# Designing a nanobody against a HicA family toxin

The target is a type II toxin-antitoxin system HicA family toxin from Planctomycetota.

Target sequence: MKRLSGKDMCRALERKGWRFARIKSSHHIYISPDGLRSVPVPVHGNKTLPIGTQRVFMRQTGLSTADL

Starting nanobody, numbered sequentially along the chain: QVQLVESGGGLVQAGGSLRLSCAASGRTDSLKALGWFRQAPGKEREFVAAIDLLVEKTYYADSVKGRFTISRDNAKNTVYLQMNSLKPEDTAVYYCAADTGLVVTVSTPDKYNYWGQGTQVTVSS

Predicted complex (target, then binder):
Amino acid sequence: MKRLSGKDMCRALERKGWRFARIKSSHHIYISPDGLRSVPVPVHGNKTLPIGTQRVFMRQTGLSTADL
Amino acid sequence: QVQLVESGGGLVQAGGSLRLSCAASGRTDSLKALGWFRQAPGKEREFVAAIDLLVEKTYYADSVKGRFTISRDNAKNTVYLQMNSLKPEDTAVYYCAADTGLVVTVSTPDKYNYWGQGTQVTVSS
Repeated sequence: MKRLSGKDMCRALERKGWRFARIKSSHHIYISPDGLRSVPVPVHGNKTLPIGTQRVFMRQTGLSTADL
Repeated sequence: QVQLVESGGGLVQAGGSLRLSCAASGRTDSLKALGWFRQAPGKEREFVAAIDLLVEKTYYADSVKGRFTISRDNAKNTVYLQMNSLKPEDTAVYYCAADTGLVVTVSTPDKYNYWGQGTQVTVSS
């Protein structure tokens, strides 16, 4: 599976219509297109996300490997 | 590792008001959302109101908008539901719920990790 940084995750979410809301403690908070879900993406330069965190983000936001 | 205790339920006449409280304890620093759900006999548990703590936004079911207000006292780790203009159809057990997951989904009960025991609200005509 392609490994993503927090910045890469943010870009993937934006391509799927999620909107940037705010930054809180190094987390970039995104809101779903329908406004009913939110996700805090940890951003630390180009450091890749832990694989478990990336898997949970993808499952819960609806991102697939094709979206990476 | 989050405990939730509801209070404030009771019997009230239609048109009346009640204020529900939910005290959270334990690892409250992990909370991402706090919400109220209700369940009437023979019905599925339904969303009432929630606060998304990541974006600091409140959400309401259409059936309660303008009548119910959710609020939070951060100093006491307590969330409130002010219920005004109560109707018999508001009769239900009201549950406080907490979401500590990675992605917050405010209106879906399956996404909440912790639940209180519930408090009965009965609205008579």

All structures and effects on binding described here are computed, and none has been measured.

## p.Ser107Lys

Problem: The binder's Ser107, in CDR3, has no steady contact with the target. What happens with lysine here?

Solution: The mutation is predicted to improve binding greatly and enters the parent sequence. Lys107 and its neighbour Val106 now pack against target Leu36, while binder Val55 leaves target Ile31. Lysine's long hydrocarbon stem probably reaches a surface that serine cannot.

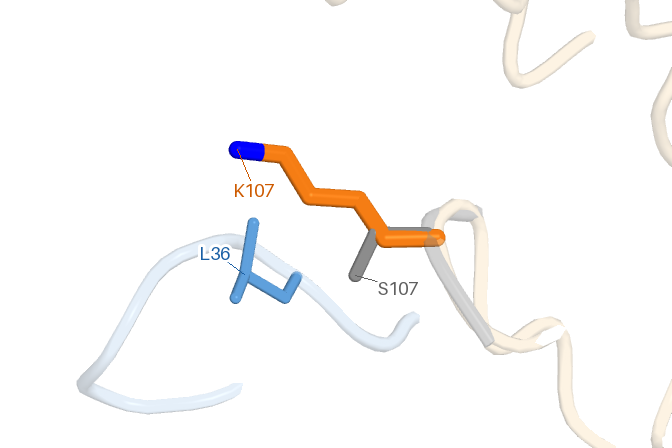
Position 107 in p.Ser107Lys, with the old side chain gray, the new one orange and target Leu36 blue. The close-ups each come from a single predicted structure, whose polar contacts are dashed; a bond that most other predictions lack is treated as absent in the text.

## p.Asp52Asn

Problem: Asp52, in CDR2, hydrogen-bonds to target Ser38. Can its neutral counterpart stand in?

Solution: Predicted binding is reduced, so Asp52 stays. Asparagine keeps the bond, but binder Leu54 loses contact with target Ser38, and binder Val103 loses a backbone hydrogen bond to target Gln60. The charge itself may matter.

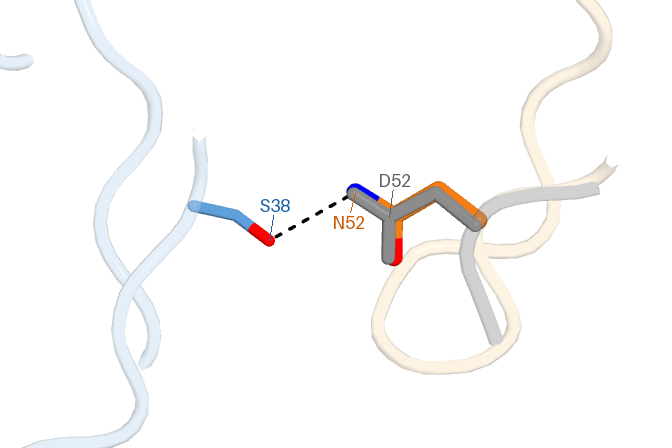
The p.Asp52Asn mutation beside target Ser38.

## p.Leu54Phe/p.Val106Arg/p.Lys107Gln

Problem: Leu54, in CDR2, rests on target Ile29, Ser38 and Pro40, and its backbone hydrogen-bonds to Arg22. Binder Val106 and Lys107 touch target Leu36, with Val106 also bonding backbone to backbone. What follows from replacing all three?

Solution: This design is a poorer predicted binder and is set aside. Phe54 meets target His27 but loses Arg22 and Ser38, and Arg106 bonds to the target backbone at Gly35 and Leu36. Binder Tyr59 loses those two partners, and Gln107 has none. No single mutation can be blamed.

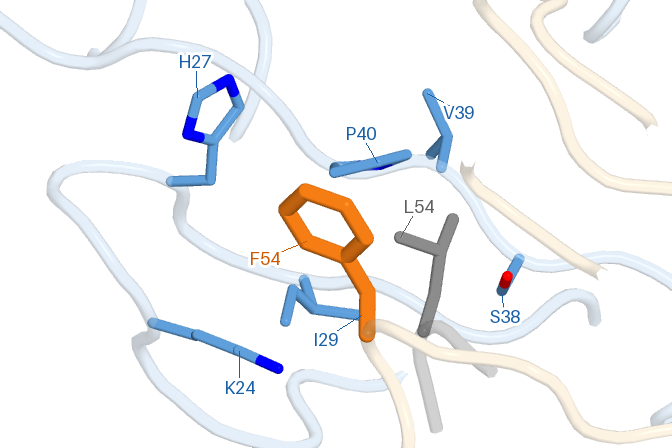
The p.Leu54Phe mutation near target His27, Ile29, Ser38 and Pro40.

## p.Leu54Glu

Problem: How does glutamate fare where binder Leu54 covers target Ile29, Ser38 and Pro40?

Solution: It is expected to reduce affinity sharply, and leucine remains. The nanobody can no longer be placed reliably, plausibly because burying a charge against this largely nonpolar patch is costly.

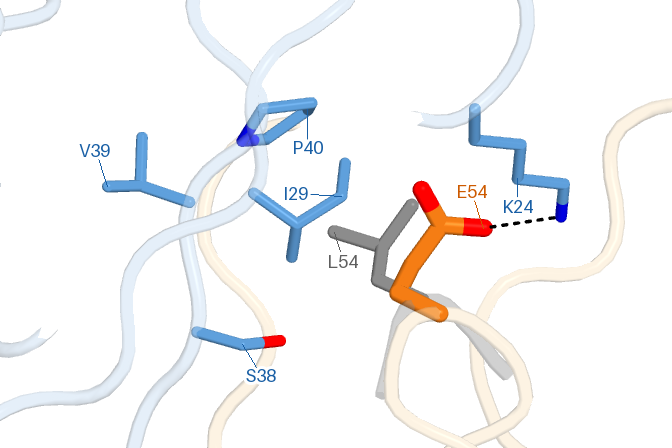
The p.Leu54Glu mutation with target Ile29, Ser38 and Pro40.

## p.Asp29Phe

Problem: Asp29, in CDR1, has no lasting target partner. Does an aromatic ring change anything?

Solution: Predicted binding is essentially unchanged, and the parent sequence stands. Binder Val103 gains contact with target Phe57, but Phe29 finds no partner, apparently lying too far away.

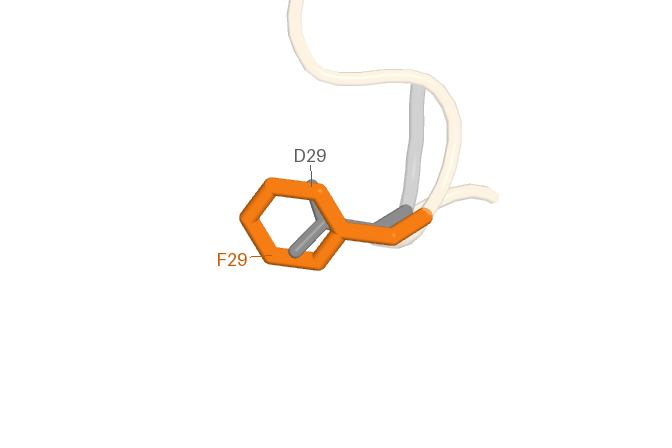
The p.Asp29Phe mutation, with no target residue close enough to draw.

## p.Lys32Ile/p.Leu102Trp/p.Val103Leu

Problem: Lys32, in CDR1, grazes target Pro40. In CDR3, Leu102 lies against the target's helical Val56 and Phe57, and Val103 against its Val39 and Gln60. What does more hydrophobic bulk do?

Solution: The design is predicted to bind much worse and is dropped. Trp102 trades target Val56 for Thr53, Leu103 gains target Arg37 but loses the backbone bond to Gln60, and Ile32 makes no steady contact. The larger CDR3 residues may fit poorly, though neither is tested alone.

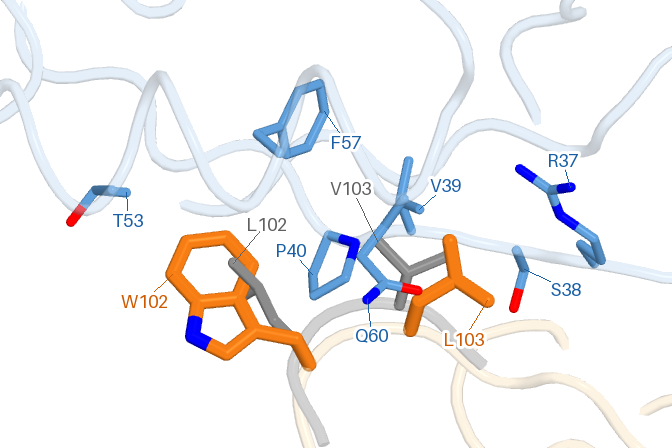
The p.Leu102Trp/p.Val103Leu mutations near target Val39, Thr53, Phe57 and Gln60.

## p.Glu56Asp

Problem: Glu56, in CDR2, leans on target Arg22 and forms a salt bridge with it. Does the acid's length matter?

Solution: Predicted binding is about the same, so the mutation is not adopted here. Asp56 still makes the salt bridge, suggesting that either length suffices.

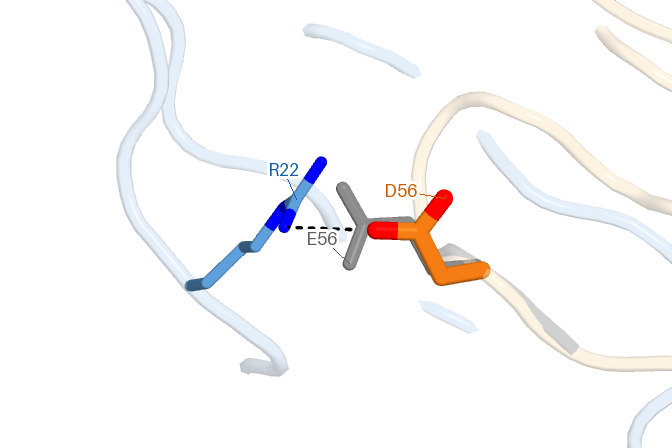
The p.Glu56Asp mutation beside target Arg22.

## p.Val106Ala

Problem: Binder Val106 holds target Leu36 through packing and a backbone hydrogen bond. What if it shrinks to alanine?

Solution: The mutation is predicted to impair binding severely and is discarded. Ala106 only brushes Leu36, the backbone bond disappears, and binder Lys107 loses its contact too. Side-chain packing probably steadies the backbone pairing.

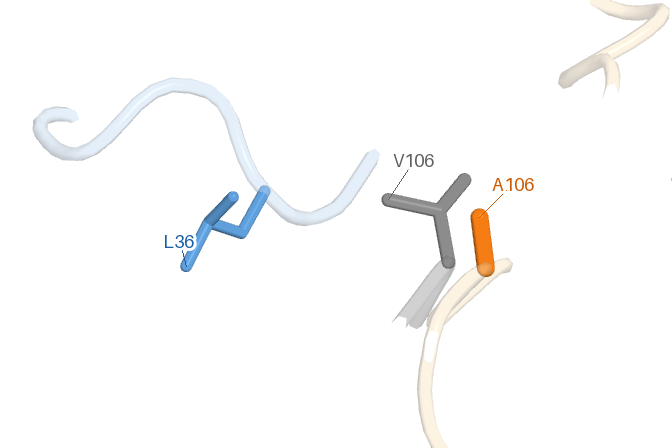
The p.Val106Ala mutation beside target Leu36.

## p.Val106Ile

Problem: And if the same valine, against target Leu36, grows by one carbon?

Solution: Isoleucine is expected to enhance affinity and joins the parent sequence. The contacts stay the same, so they do not explain the gain. The extra carbon may fill the space more snugly.

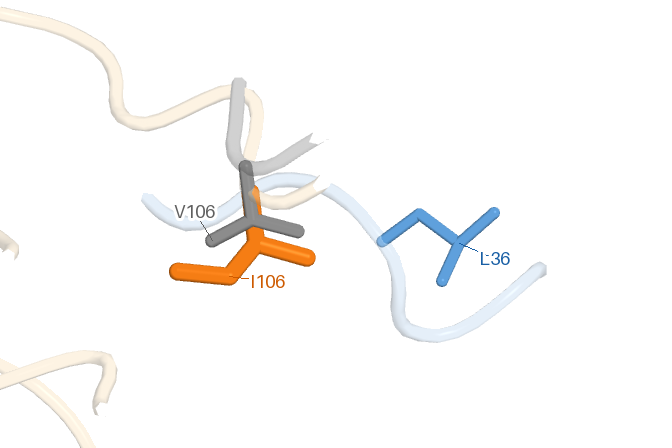
The p.Val106Ile mutation beside target Leu36.

## p.Leu53Gln/p.Val104Ser/p.Thr105Tyr

Problem: Leu53, in CDR2, skims target Arg22 and Lys24. In CDR3, Val104 pairs its backbone with target Ser38, and Thr105 rests on target Arg37. How do two polar residues and a ring compare?

Solution: Predicted binding is greatly reduced, and the parent sequence stands. No dependable bound arrangement emerges. Losing two β-branched residues may unsettle the pairing with the target strand, but the three effects cannot be separated.

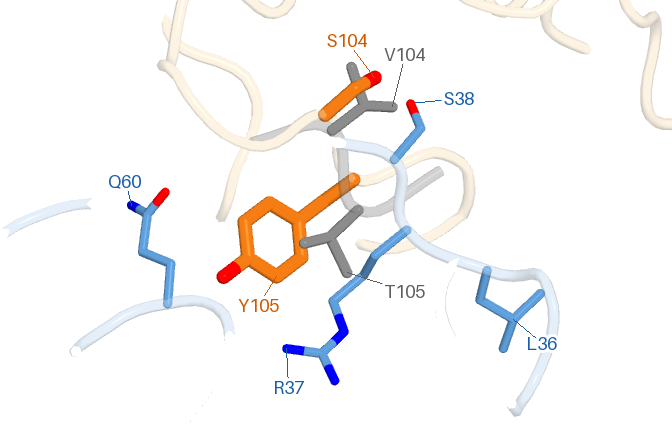
The p.Val104Ser/p.Thr105Tyr mutations with target Leu36, Arg37, Ser38 and Gln60.

## p.Glu56Asp/p.Lys57Arg/p.Thr105Asp

Problem: Binder Glu56 forms a salt bridge with target Arg22, its CDR2 neighbour Lys57 just reaches target Ile31, and binder Thr105 contacts target Arg37. What do these replacements do together?

Solution: The design is a better predicted binder and becomes the parent sequence. Asp56 keeps the bridge, Arg57 settles onto Ile31, and Asp105 lies against Arg37. Since p.Glu56Asp alone makes little difference, the gain probably comes from arginine's packing, the acid near positive Arg37, or both.

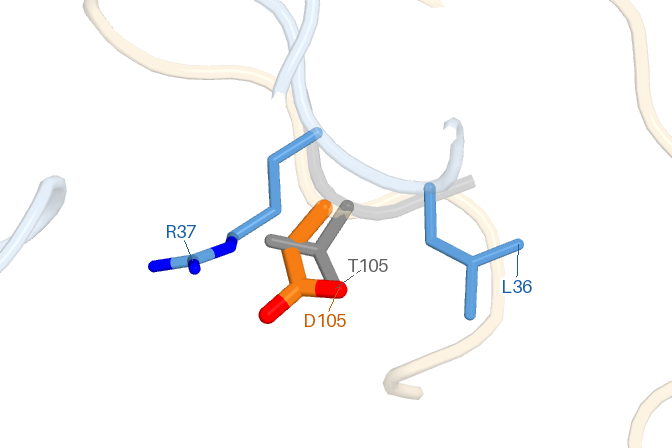
The p.Thr105Asp mutation with target Leu36 and Arg37.

## p.Asp56Ser

Problem: Binder Asp56 now makes the salt bridge to target Arg22. What happens without its charge?

Solution: Predicted binding hardly moves, and Asp56 is retained. Ser56 has no steady target contact, so the bridge seems to contribute little, perhaps because water competes for both charges.

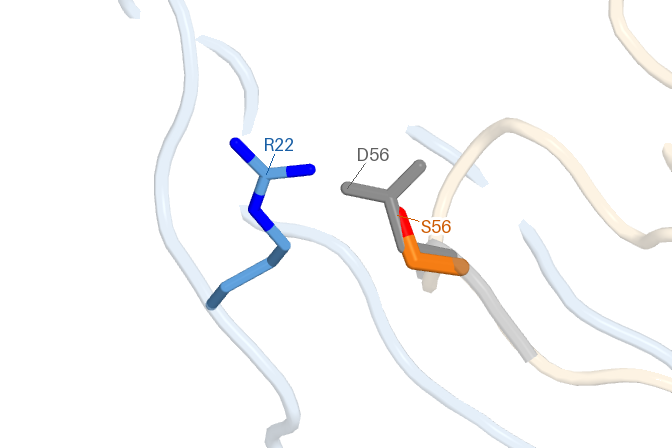
The p.Asp56Ser mutation beside target Arg22.

## p.Asp52Thr

Problem: Can threonine's hydroxyl take over the hydrogen bond from binder Asp52 to target Ser38?

Solution: This design is predicted to bind far worse and is not kept. Its position on the target becomes uncertain. Neutral, branched threonine probably supplies neither the charge nor the geometry of aspartate.

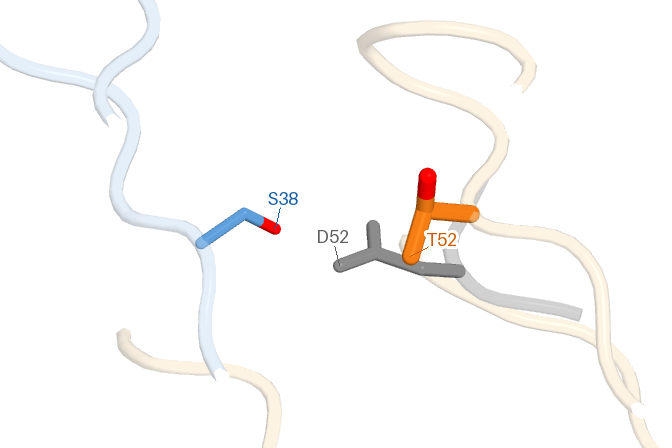
The p.Asp52Thr mutation beside target Ser38.

## p.Leu54Asp/p.Arg57Met/p.Ile106Pro

Problem: Binder Leu54 covers target Ile29, Ser38 and Pro40, while binder Arg57 touches target Ile31 and binder Ile106 pairs with target Leu36. What comes of changing all three?

Solution: The mutations are expected to reduce affinity greatly, and none is kept. No reliable complex is modelled. Proline lacks a backbone NH for strand pairing, and aspartate brings charge to a nonpolar patch, but any of the three could contribute.

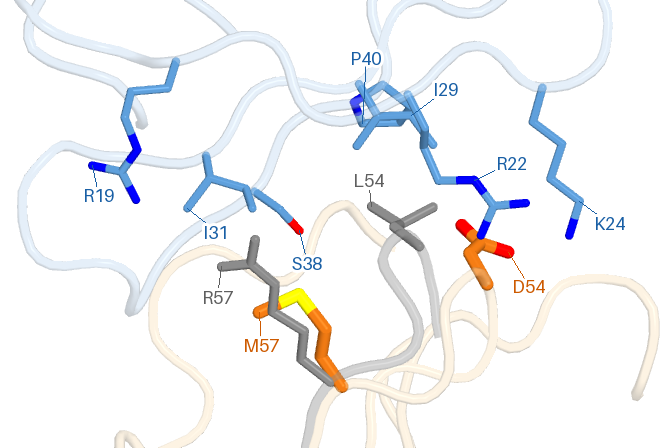
The p.Leu54Asp/p.Arg57Met mutations laid onto the earlier design's pose, near target Ile29, Ile31, Ser38 and Pro40.

## p.Asp52Arg

Problem: What if binder Asp52, the partner of target Ser38, becomes long and positive?

Solution: Arginine is predicted to impair binding heavily, so aspartate stays. The nanobody has no well-defined placement. Crowding, or repulsion from nearby target Arg37, may be responsible.

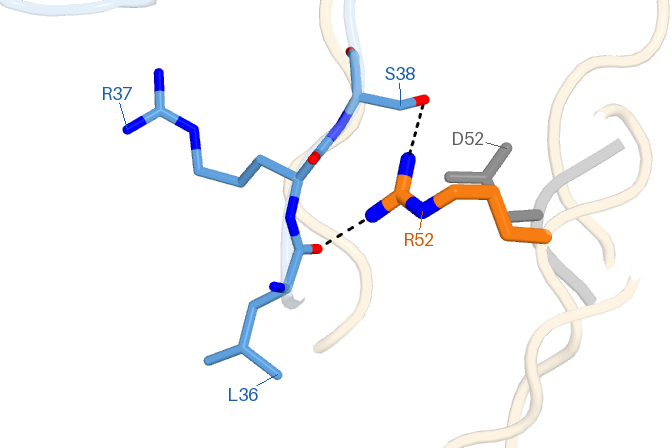
The p.Asp52Arg mutation with target Leu36, Arg37 and Ser38.

## p.Leu54Phe

Problem: Binder Leu54 still sits on target Ile29, Ser38 and Pro40. What does phenylalanine do on its own?

Solution: The result is a much poorer predicted binder, and leucine is kept. Phe54 touches Ile29 and Pro40 but loses Ser38, suggesting that hydrophobicity cannot make up for an unsuitable shape.

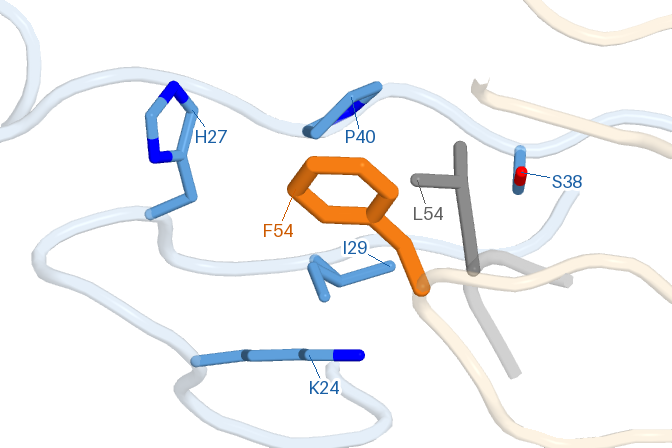
The p.Leu54Phe mutation among target His27, Ile29, Ser38 and Pro40.

## p.Leu54Asn

Problem: Can polar asparagine replace binder Leu54 on that same patch?

Solution: Predicted binding is roughly unchanged, and the parent sequence keeps leucine. Asn54 contacts target Ile29 and Pro40, hydrogen-bonds to Ser38, and bonds through its backbone to Arg22. Uncharged and similar in shape to leucine, it may offset its polarity with these bonds.

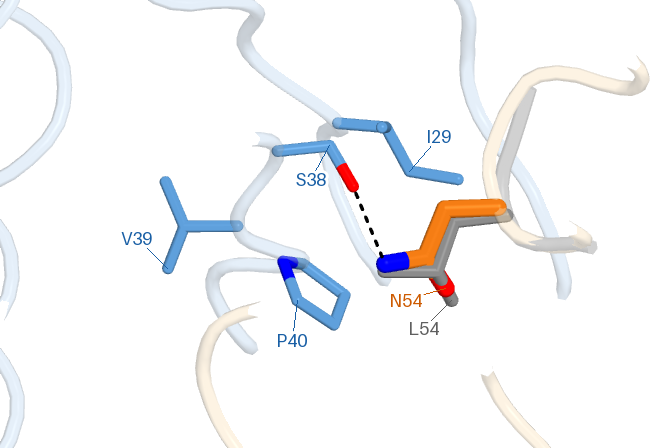
The p.Leu54Asn mutation with target Ile29, Ser38, Val39 and Pro40.

## p.Asp56Tyr

Problem: How does tyrosine compare with the salt bridge from binder Asp56 to target Arg22?

Solution: The design is predicted to bind about equally well, and Asp56 remains. Tyr56 lies against Arg22 and hydrogen-bonds to it, again pointing to a tolerant position.

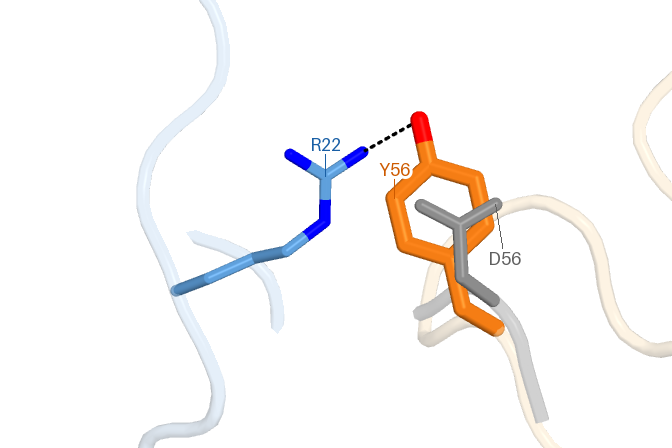
The p.Asp56Tyr mutation beside target Arg22.

## What the predictions favor

The best design carries p.Glu56Asp/p.Lys57Arg/p.Thr105Asp/p.Val106Ile/p.Ser107Lys and is predicted to bind far better than the starting nanobody, with a confidently modelled interface.

Final sequence: QVQLVESGGGLVQAGGSLRLSCAASGRTDSLKALGWFRQAPGKEREFVAAIDLLVDRTYYADSVKGRFTISRDNAKNTVYLQMNSLKPEDTAVYYCAADTGLVVDIKTPDKYNYWGQGTQVTVSS

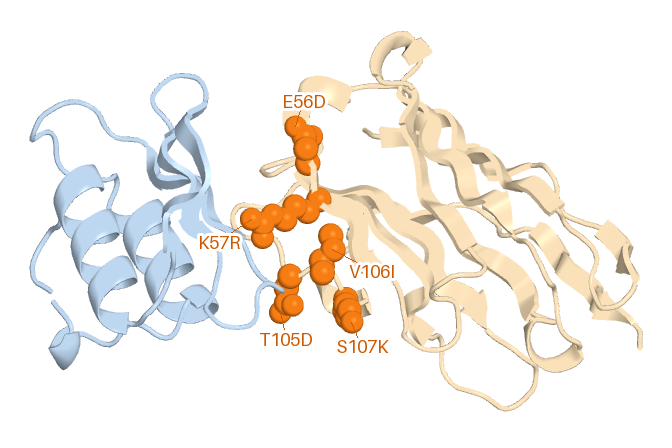
The final complex, with the target pale blue, the binder pale orange and side chains that differ from the start as orange spheres.

The predictions favor a CDR3 whose backbone at Val104 and Ile106 pairs with target Ser38 and Leu36. Covering Leu36 pays: at binder position 106, isoleucine beats valine and alanine falls far behind, while lysine far outdoes serine at 107. Binder Leu102 and Val103 cover the target helix, and binder Arg57 and Asp105 are supported only in combination.

In CDR2, the predictions favor aspartate at 52, facing target Ser38, and a medium-sized, uncharged residue at 54, either leucine or asparagine. Binder position 56 accepts varied side chains despite its salt bridge.

The predictions argue against replacing the binder's Asp52, putting an acid or phenylalanine at 54, or shrinking 106. Extra bulk at 102 and 103, serine at 104, tyrosine at 105, and arginine or proline at 106 also warrant caution, although each appears only alongside other mutations.